Biochemist: A tyrosine sits on a helix in this site, between an arginine and a cysteine in the sequence. It belongs to our target, a DUF3795 domain-containing protein from Thermotogae.

The target sequence is: MDWVSSLRGYCGIDCGECNAYKATVNKDNALKAKTAAKWNEQLGTNMKPEELTCLGCKSNVNIRYCSECHIKACNETKGTEICSDCDSYPCDQITDFLKHMPEVKALLDQLYDIRKRFSK

The starting binder, a nanobody, is: QVQLQESGGGSVQAGGSLRLSCVASGSHFSNYIIDWYRQAPGKQRELVAGIFRSGSTNYGDFVKGRFTISRDNAKNTVYLQMDSLKPEDTAVYYCAALNKPPGYEGPPYWGHGTQVTVSS

Modelled complex:
């Protein structure tokens, strides 16, 4: 299923809206440094700006946490393009992953319902 | 949801060794990135070591080969072997479990911390 944004990740998050992605594709080193500082302050981490290079989770260039993401690995193993395509949706893993992002969960719920209504 | 408990801290003379353990309760431990952070009084928290879902690892620059992180998914445990300890390593050591990229709402799961004190 093709999305208008084309950068929708396996988990439903839009990688095109991520500042790491934006900084990478725009070659914006100032944004990359600012984003690293902001994330580190908010989350207690210490990422370096060079660790933010990312072209989306469905590419081969990801930040540390995206390259090792268990949601990505699960979808790749099952051959699905998004968690709402999985017959087991919603599972405990995606529910825990999105518990602080209810708008993304709502999107996946809608996509799942649409798929179930129009599939045989 | 995961809860983390550190152990293995204590007092040791410079040049000595300690092994920290981080035991997780809850499901999906093997899907988490587990990091060790440390924080000395008046200093910012800093990454000591991290271990990914795949088993790959990274270390803070100050570690310089002295520490080794490992995981045992059957025991829901991550270890930090600390050798050649220096007084500068004195800090509270925290483990953290992460299941999603930085920049999204929702904190890592943090442990309570364990004190490491290295005397000259």
């Amino acid at each position: 299923m093709d999305w208008v944004s084309s950068l929708r990740g396996y988990c439903g998050i839009d990688c095109g809206e991520c500042n790491a992605y934006k900084a990478t594709v725009n070659k914006d080193n100032a944004l990359k440094a600012k984003t690293a500082a902001k994330w580190n302050e908010q989350l207690g981490t210490n990422m370096k700006p060079e660790e933010l290079t990312c072209l989306g989770c469905k590419s081969n260039v990801n930040i540390r946490y995206c390259s090792e993401c268990h949601i990505k690995a699960c979808n790749e193993t099952k051959g699905t393009e998004i968690c709402s395509d999985c017959d087991s949706y919603p599972c405990d893993q995606i529910t825990d992953f999105l518990k602080h992002m209810p708008e993304v969960k709502a999107l996946l719920d809608q996509l799942y319902d649409i798929r179930k209504r129009f599939s045989k | 949801q995961v809860q983390l408990q550190e152990s293995g801290g204590g007092s040791v003379q410079a040049g000595g060794s300690l092994r920290l353990s981080c035991v997780a309760s809850g499901s999906h431990f093997s899907n988490y990135i587990i990091d060790w952070y440390r924080q000395a009084p008046g200093k910012q928290r800093e990454l000591v070591a991290g271990i990914f879902r795949s088993g790959s690892t990274n270390y803070g620059d100050f570690v310089k080969g002295r520490f080794t992180i490992s995981r045992d998914n059957a025991k829901n445990t991550v270890y930090l072997q600390m050798d050649s300890l220096k007084p500068e390593d004195t800090a509270v050591y925290y483990c953290a479990a992460l299941n999603k990229p930085p920049g999204y709402e929702g904190p890592p799961y943090w442990g309570h911390g364990t004190q490491v004190t290295v005397s000259s």

How do they meet?

Structural biologist: Every structure and binding outcome here is computed, and none is measured. Numbering runs sequentially along each chain, without an antibody scheme. Your tyrosine is target Tyr65, touched by binder Ile33 in CDR1 and Pro102 in CDR3. CDR3 also reaches target Trp39, Leu43 and Phe97, while CDR2 faces Arg64, Glu68 and His70. Each round mutates the best design so far, the template.

Biochemist: What happens in the first round, with Arg53His/Asn99Leu/Tyr109Phe?

Structural biologist: It underperforms badly in silico. In the template, binder Arg53 rests against target His70, while Asn99 and Tyr109 in CDR3 hydrogen-bond to target Asp96. Leucine and phenylalanine side chains cannot make those bonds, but the mutant cannot be placed reliably, and no single mutation can be blamed.

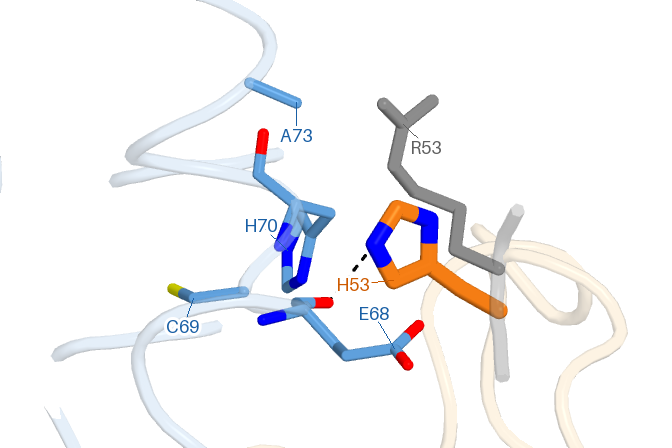
Arg53His is shown with the old side chain gray, the new one orange, and target Glu68, Cys69, His70 and Ala73 blue. The close-ups each come from a single predicted structure, whose polar contacts are dashed; the text counts only contacts that most of the models share.

Biochemist: And Gly106Tyr, in CDR3?

Structural biologist: Predicted binding is about the same, so the template stays. Glycine only grazes target His100, whereas tyrosine lies against it, and the backbone of binder Gln1 gains a hydrogen bond to target Asp96. The extra contact brings no evident benefit.

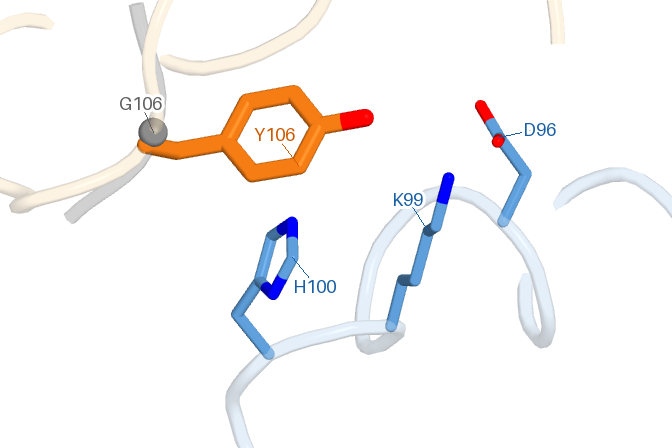
Gly106Tyr is shown with target Asp96, Lys99 and His100.

Biochemist: What about Gly103Glu in the same loop?

Structural biologist: The predicted effect is neutral. Glycine hardly reaches target Trp39; glutamate contacts Cys18 and hydrogen-bonds to Asn19 and Trp39. Binder Lys100 gains a bond to the backbone of target Phe97, but Pro101 loses its packing there. The cost of stripping water from a carboxylate may offset the new bonds.

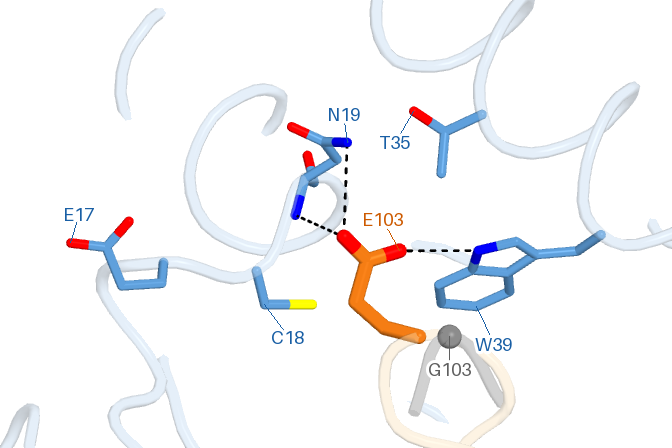
Gly103Glu appears with target Cys18, Asn19 and Trp39.

Biochemist: How does Lys100Pro fare?

Structural biologist: It is predicted to bind more weakly. Lysine lies along target Phe97, whereas proline meets Tyr65 and Cys69. Other binder prolines gain contacts, but Asn99 loses its hydrogen bond to target Asp96. Proline restricts the backbone and may bend this stretch of CDR3 unfavorably.

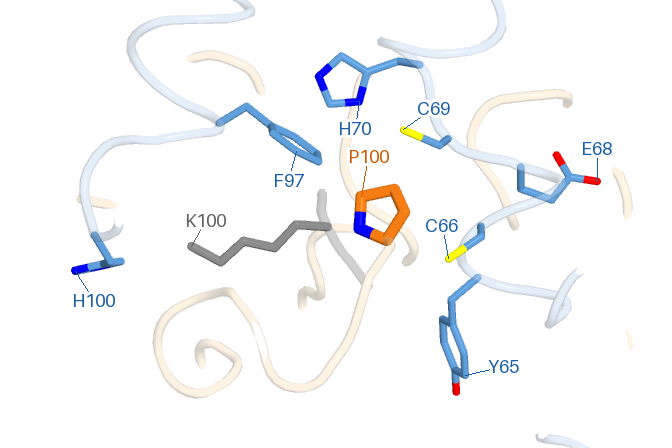
Lys100Pro is shown with target Tyr65, Cys69 and Phe97.

Biochemist: What does Gly106Glu do?

Structural biologist: It ties with the template in silico. Glutamate makes fuller contact with target His100, and binder Lys100 bonds to the target's Phe97 backbone, but binder His28 and Pro101 lose their packing against target Gln93 and Phe97. Neither an aromatic nor an acidic side chain improves on glycine here.

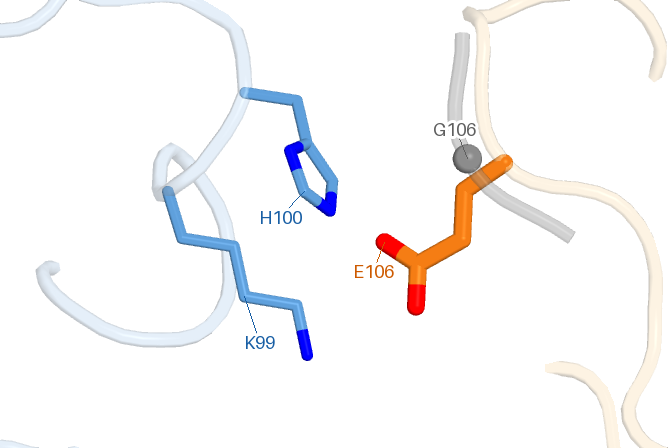
Gly106Glu appears beside target Lys99 and His100.

Biochemist: The next round combines Tyr32Phe/Phe52Leu/Asn58Ile, across CDR1 and CDR2.

Structural biologist: The predicted effect is negative. Without its hydroxyl, binder residue 32 loses the hydrogen bond to target Asp96. Leu52 still touches target Arg64 and Glu68, and Ile58 closes on Arg64. CDR3 gains contacts too, so the lost bond or the missing ring at 52 may outweigh these gains, though the effects cannot be separated.

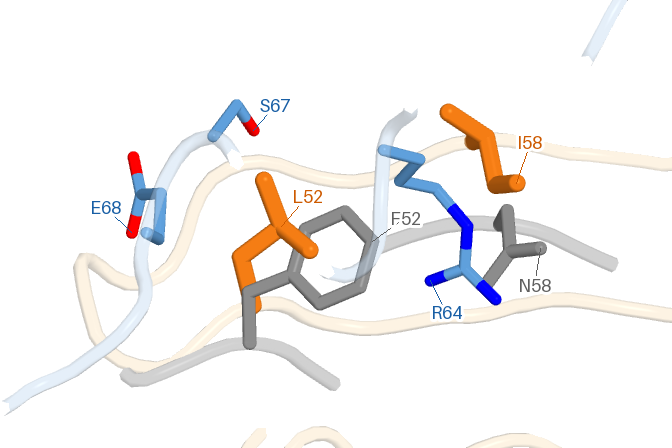
Phe52Leu and Asn58Ile are shown with target Arg64, Ser67 and Glu68.

Biochemist: And Leu98Val, near the start of CDR3?

Structural biologist: Predicted binding hardly changes. Leucine only brushes target Tyr65, and the shorter valine has no lasting contact, so there seems little to lose. At target Phe97, a backbone bond from binder Lys100 again appears as Pro101 packing disappears.

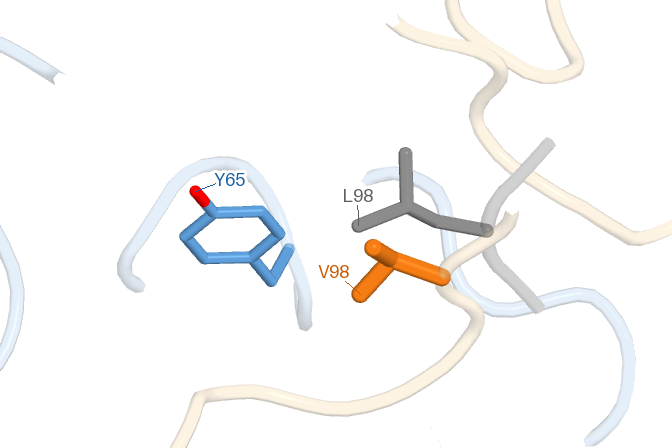
Leu98Val appears with target Tyr65.

Biochemist: What comes of Ile33Val/Asn58Trp/Pro101Leu?

Structural biologist: It is predicted to bind far more weakly, leaving the starting design as template. There, binder Ile33 meets target Tyr65, Asn58 skims Arg64, and Pro101 fits against Cys66 and Phe97. Added bulk or a looser CDR3 could spoil that fit, but there is no dependable model of the mutant complex to tell us.

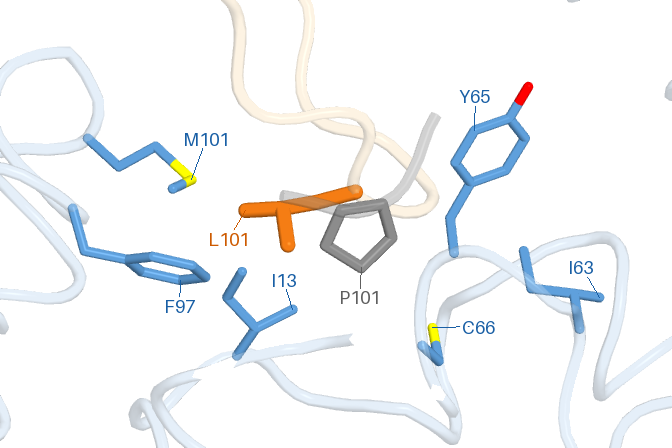
Pro101Leu is shown with target Tyr65, Cys66, Phe97 and Met101.

Biochemist: How about Pro107Thr, further along CDR3?

Structural biologist: It outperforms the template in silico and replaces it. Proline makes only glancing contact with target His100, whereas the threonine backbone hydrogen-bonds to target Gln42. Binder Leu98 now reaches target Leu43, and Lys100 bonds to the Phe97 backbone. Removing the proline ring may let the loop settle more comfortably.

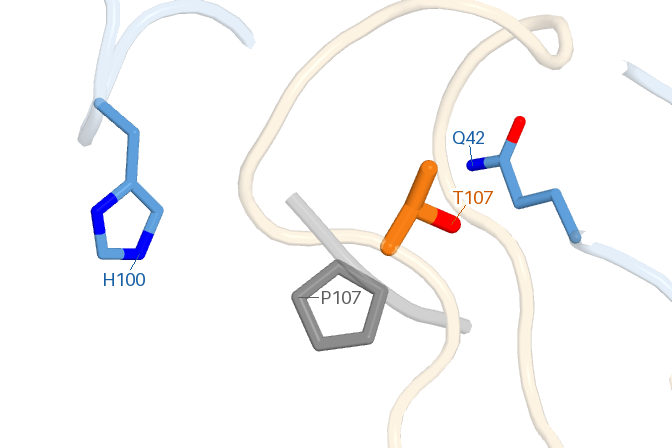
Pro107Thr appears with target Gln42 and His100.

Biochemist: With Thr107 carried forward, what does Arg53Val do?

Structural biologist: That mutation underperforms in silico. Valine's backbone bonds to target Glu68, but arginine's contact with His70 is gone. Binder Lys100 gains target Ile13, while framework Tyr37 leaves target Gly44. A short, neutral side chain probably lacks the reach and charge that suit this patch.

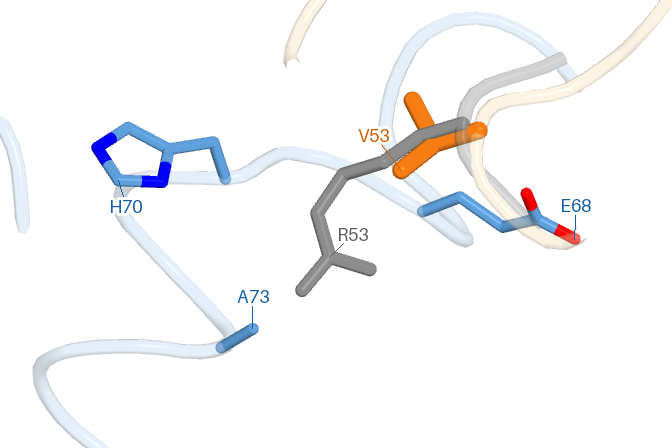
Arg53Val is shown with target Glu68, His70 and Ala73.

Biochemist: And Thr107Gln?

Structural biologist: It is predicted to bind more tightly and becomes the template. The contacts do not explain why. Glutamine has no steady partner in this model, the bond to target Gln42 disappears, and binder Tyr37 and Leu98 lose target Gly44 and Leu43, although Lys100 picks up target Ile13.

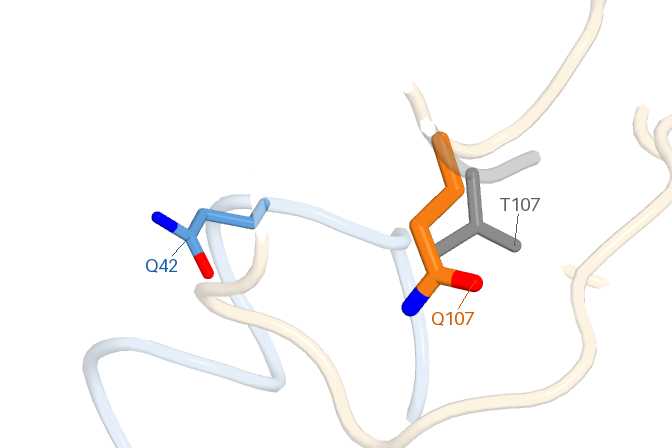
Thr107Gln appears beside target Gln42.

Biochemist: What does the round with Asn58Asp in CDR2 show?

Structural biologist: There is no appreciable change in predicted binding, so asparagine stays. A faint contact with target Arg64 becomes a salt bridge. Such pairs often gain little when water already solvates both charges well, which may apply here.

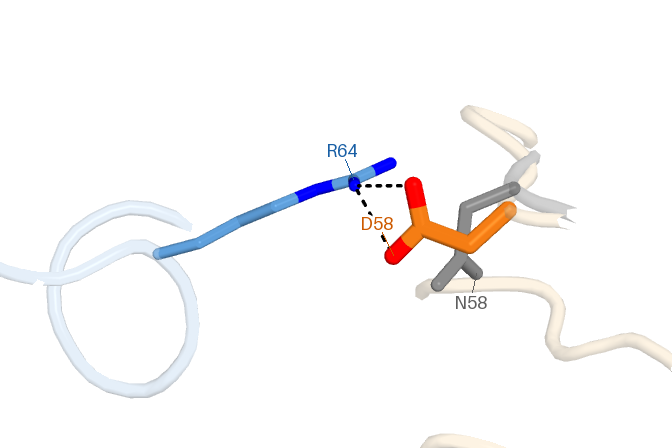
Asn58Asp is shown with target Arg64.

Biochemist: How does Ile33Thr/Ile34Met/Pro108Ala compare?

Structural biologist: The predicted effect is positive, and all three mutations enter the template. Thr33 gives up target Tyr65, residue 34 has no stable target contact before or after, and Ala108 touches target Leu43 more lightly than proline does. Binder Asn31 and Tyr32 also lose hydrogen bonds.

The gains lie in the framework: Tyr37 settles against target Gly44 and Thr45, and Arg45 bonds to the backbone of target Leu43. The benefit may be indirect, trading CDR1 contacts for framework ones, and no single mutation can take credit.

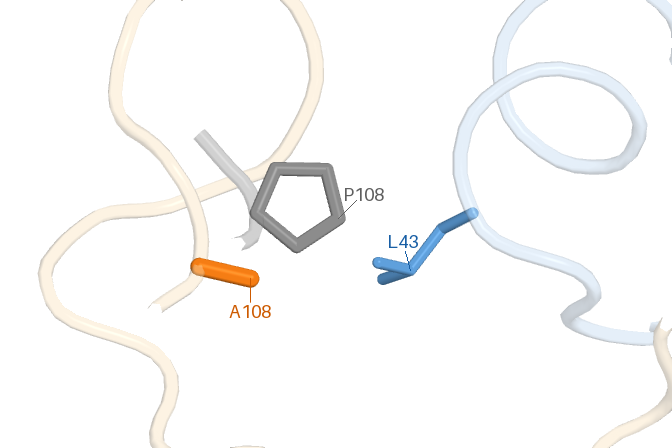
Pro108Ala appears with target Leu43.

Biochemist: Next is Thr57Gln/Asn99Tyr/Glu105Gln.

Structural biologist: It underperforms by a wide margin in silico. Binder residue 57 loses its backbone bond to target Arg64. Asn99 bonds to the backbone of target Asp96; tyrosine still bonds to that residue and meets His70. Residue 105 moves from target His100 to Met101. The nanobody shifts, pulling Tyr37 off target Leu43 and Gly44, which may matter more than the contacts gained.

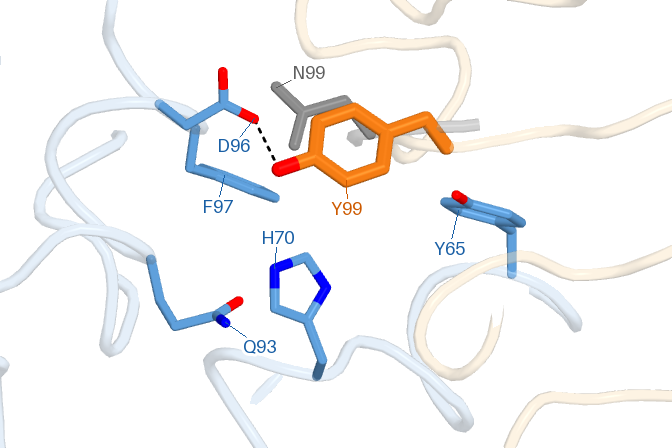
Asn99Tyr is shown with target His70, Gln93, Asp96 and Phe97.

Biochemist: What about Phe52Ala/Ser54Ile/Gly103Lys?

Structural biologist: Much weaker binding is predicted. Binder Phe52 spans target Arg64, Tyr65 and Glu68, while alanine reaches only Glu68. Isoleucine loses serine's hydrogen bonds to that glutamate. Lys103 finds target Cys18 and Trp39, and binder Asp35 pairs with Arg64, but the nanobody moves and Tyr37 again loses packing. Damage to the CDR2 contacts is a plausible cause, though it is not isolated.

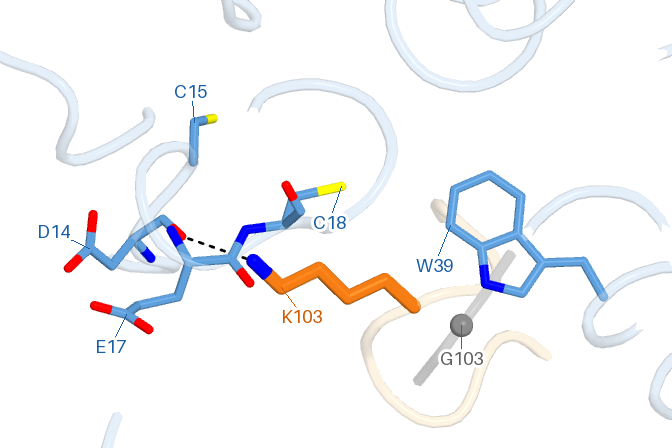
Gly103Lys appears with target Glu17, Cys18 and Trp39.

Biochemist: And Arg53Glu alone?

Structural biologist: The predicted effect is strongly negative. Arginine lies against target Glu68 and His70, while glutamate scarcely reaches them. The binder repositions, gaining some contacts but losing those of His28 with target Gln93 and Tyr37 with target Leu43 and Gly44. Repulsion from Glu68 is a reasonable inference and, alongside the valine result, suggests a preference for a long, positive side chain.

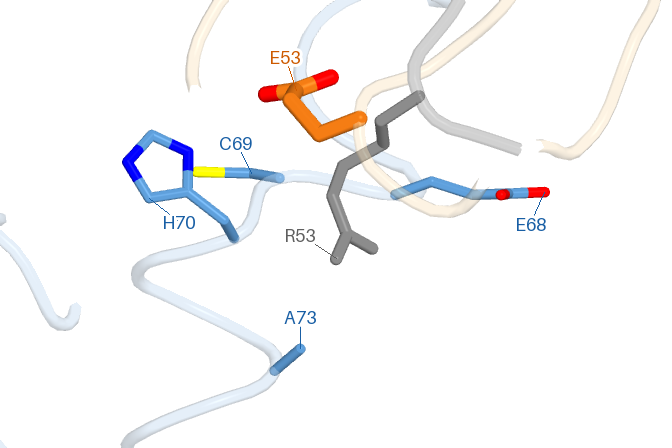
Arg53Glu is shown with target Glu68, Cys69 and His70.

Biochemist: How does Asn58Asp/Pro101Val/Tyr104Val do?

Structural biologist: It greatly underperforms the template in silico. Asp58 again forms a salt bridge with target Arg64. Binder residue 101 trades target Cys66 and Phe97 for Cys69, and residue 104 trades Ile13 and Met101 for Phe97. Framework Tyr37 and Arg45 lose their hold on target Leu43. Since Asn58Asp alone is neutral on an earlier template, the CDR3 valines are the likelier cause, perhaps fitting this hydrophobic surface less well than the rings.

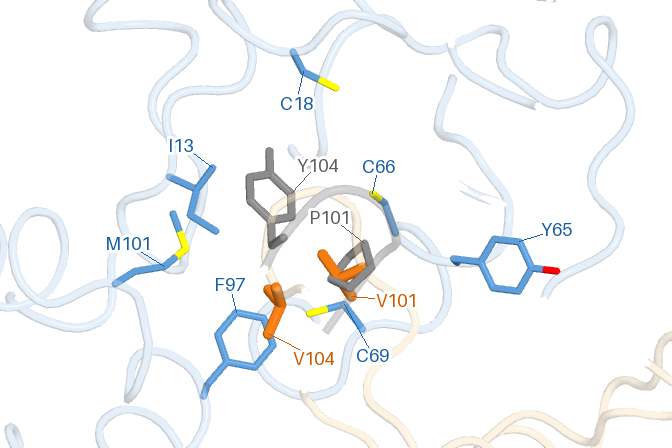
Pro101Val and Tyr104Val appear with target Ile13, Cys66, Cys69, Phe97 and Met101.

Biochemist: Which design is best overall?

Structural biologist: The one carrying Ile33Thr/Ile34Met/Pro107Gln/Pro108Ala. It is predicted to bind far more tightly than the start, with a confidently modelled interface.

Its sequence is: QVQLQESGGGSVQAGGSLRLSCVASGSHFSNYTMDWYRQAPGKQRELVAGIFRSGSTNYGDFVKGRFTISRDNAKNTVYLQMDSLKPEDTAVYYCAALNKPPGYEGQAYWGHGTQVTVSS

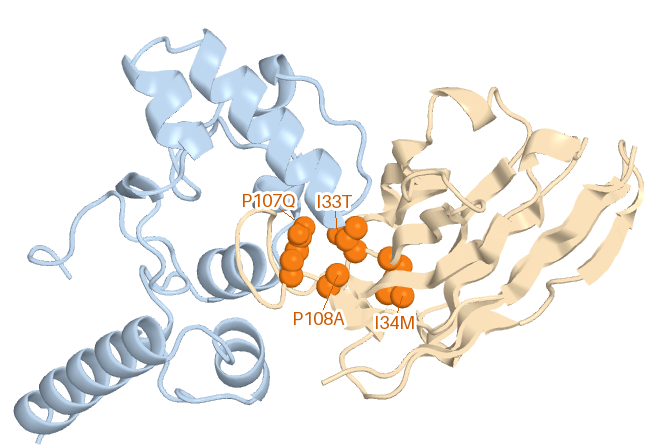
The final complex shows the target in pale blue, the binder in pale orange, and side chains differing from the start as orange spheres.

Biochemist: So what does this target want from a binder?

Structural biologist: The predictions favor a CDR2 fitted around target Glu68, with aromatic Phe52, long, positive Arg53, and small hydroxyl side chains at 54 and 56. In CDR3, they favor keeping Lys100 against target Phe97 and the rings of Pro101, Pro102 and Tyr104 on the hydrophobic surface around Tyr65, Phe97 and Ile13. Binder Asn99 and Tyr109 supply hydrogen bonds to target Asp96. Several of these preferences rest only on modelled contacts or combined mutations.

They also favor glutamine at 107, which meets target Leu43 in the final model, and Thr33, Met34 and Ala108 as a set. Framework Tyr37, Arg45, Leu47 and Trp110 then engage the target from Gln42 to Thr45.

They argue against valine or glutamate at binder position 53, proline at 100, and combinations that replace Phe52, Asn99 or Pro101. Extra contacts from 58, 103 or 106 bring no predicted gain on their own.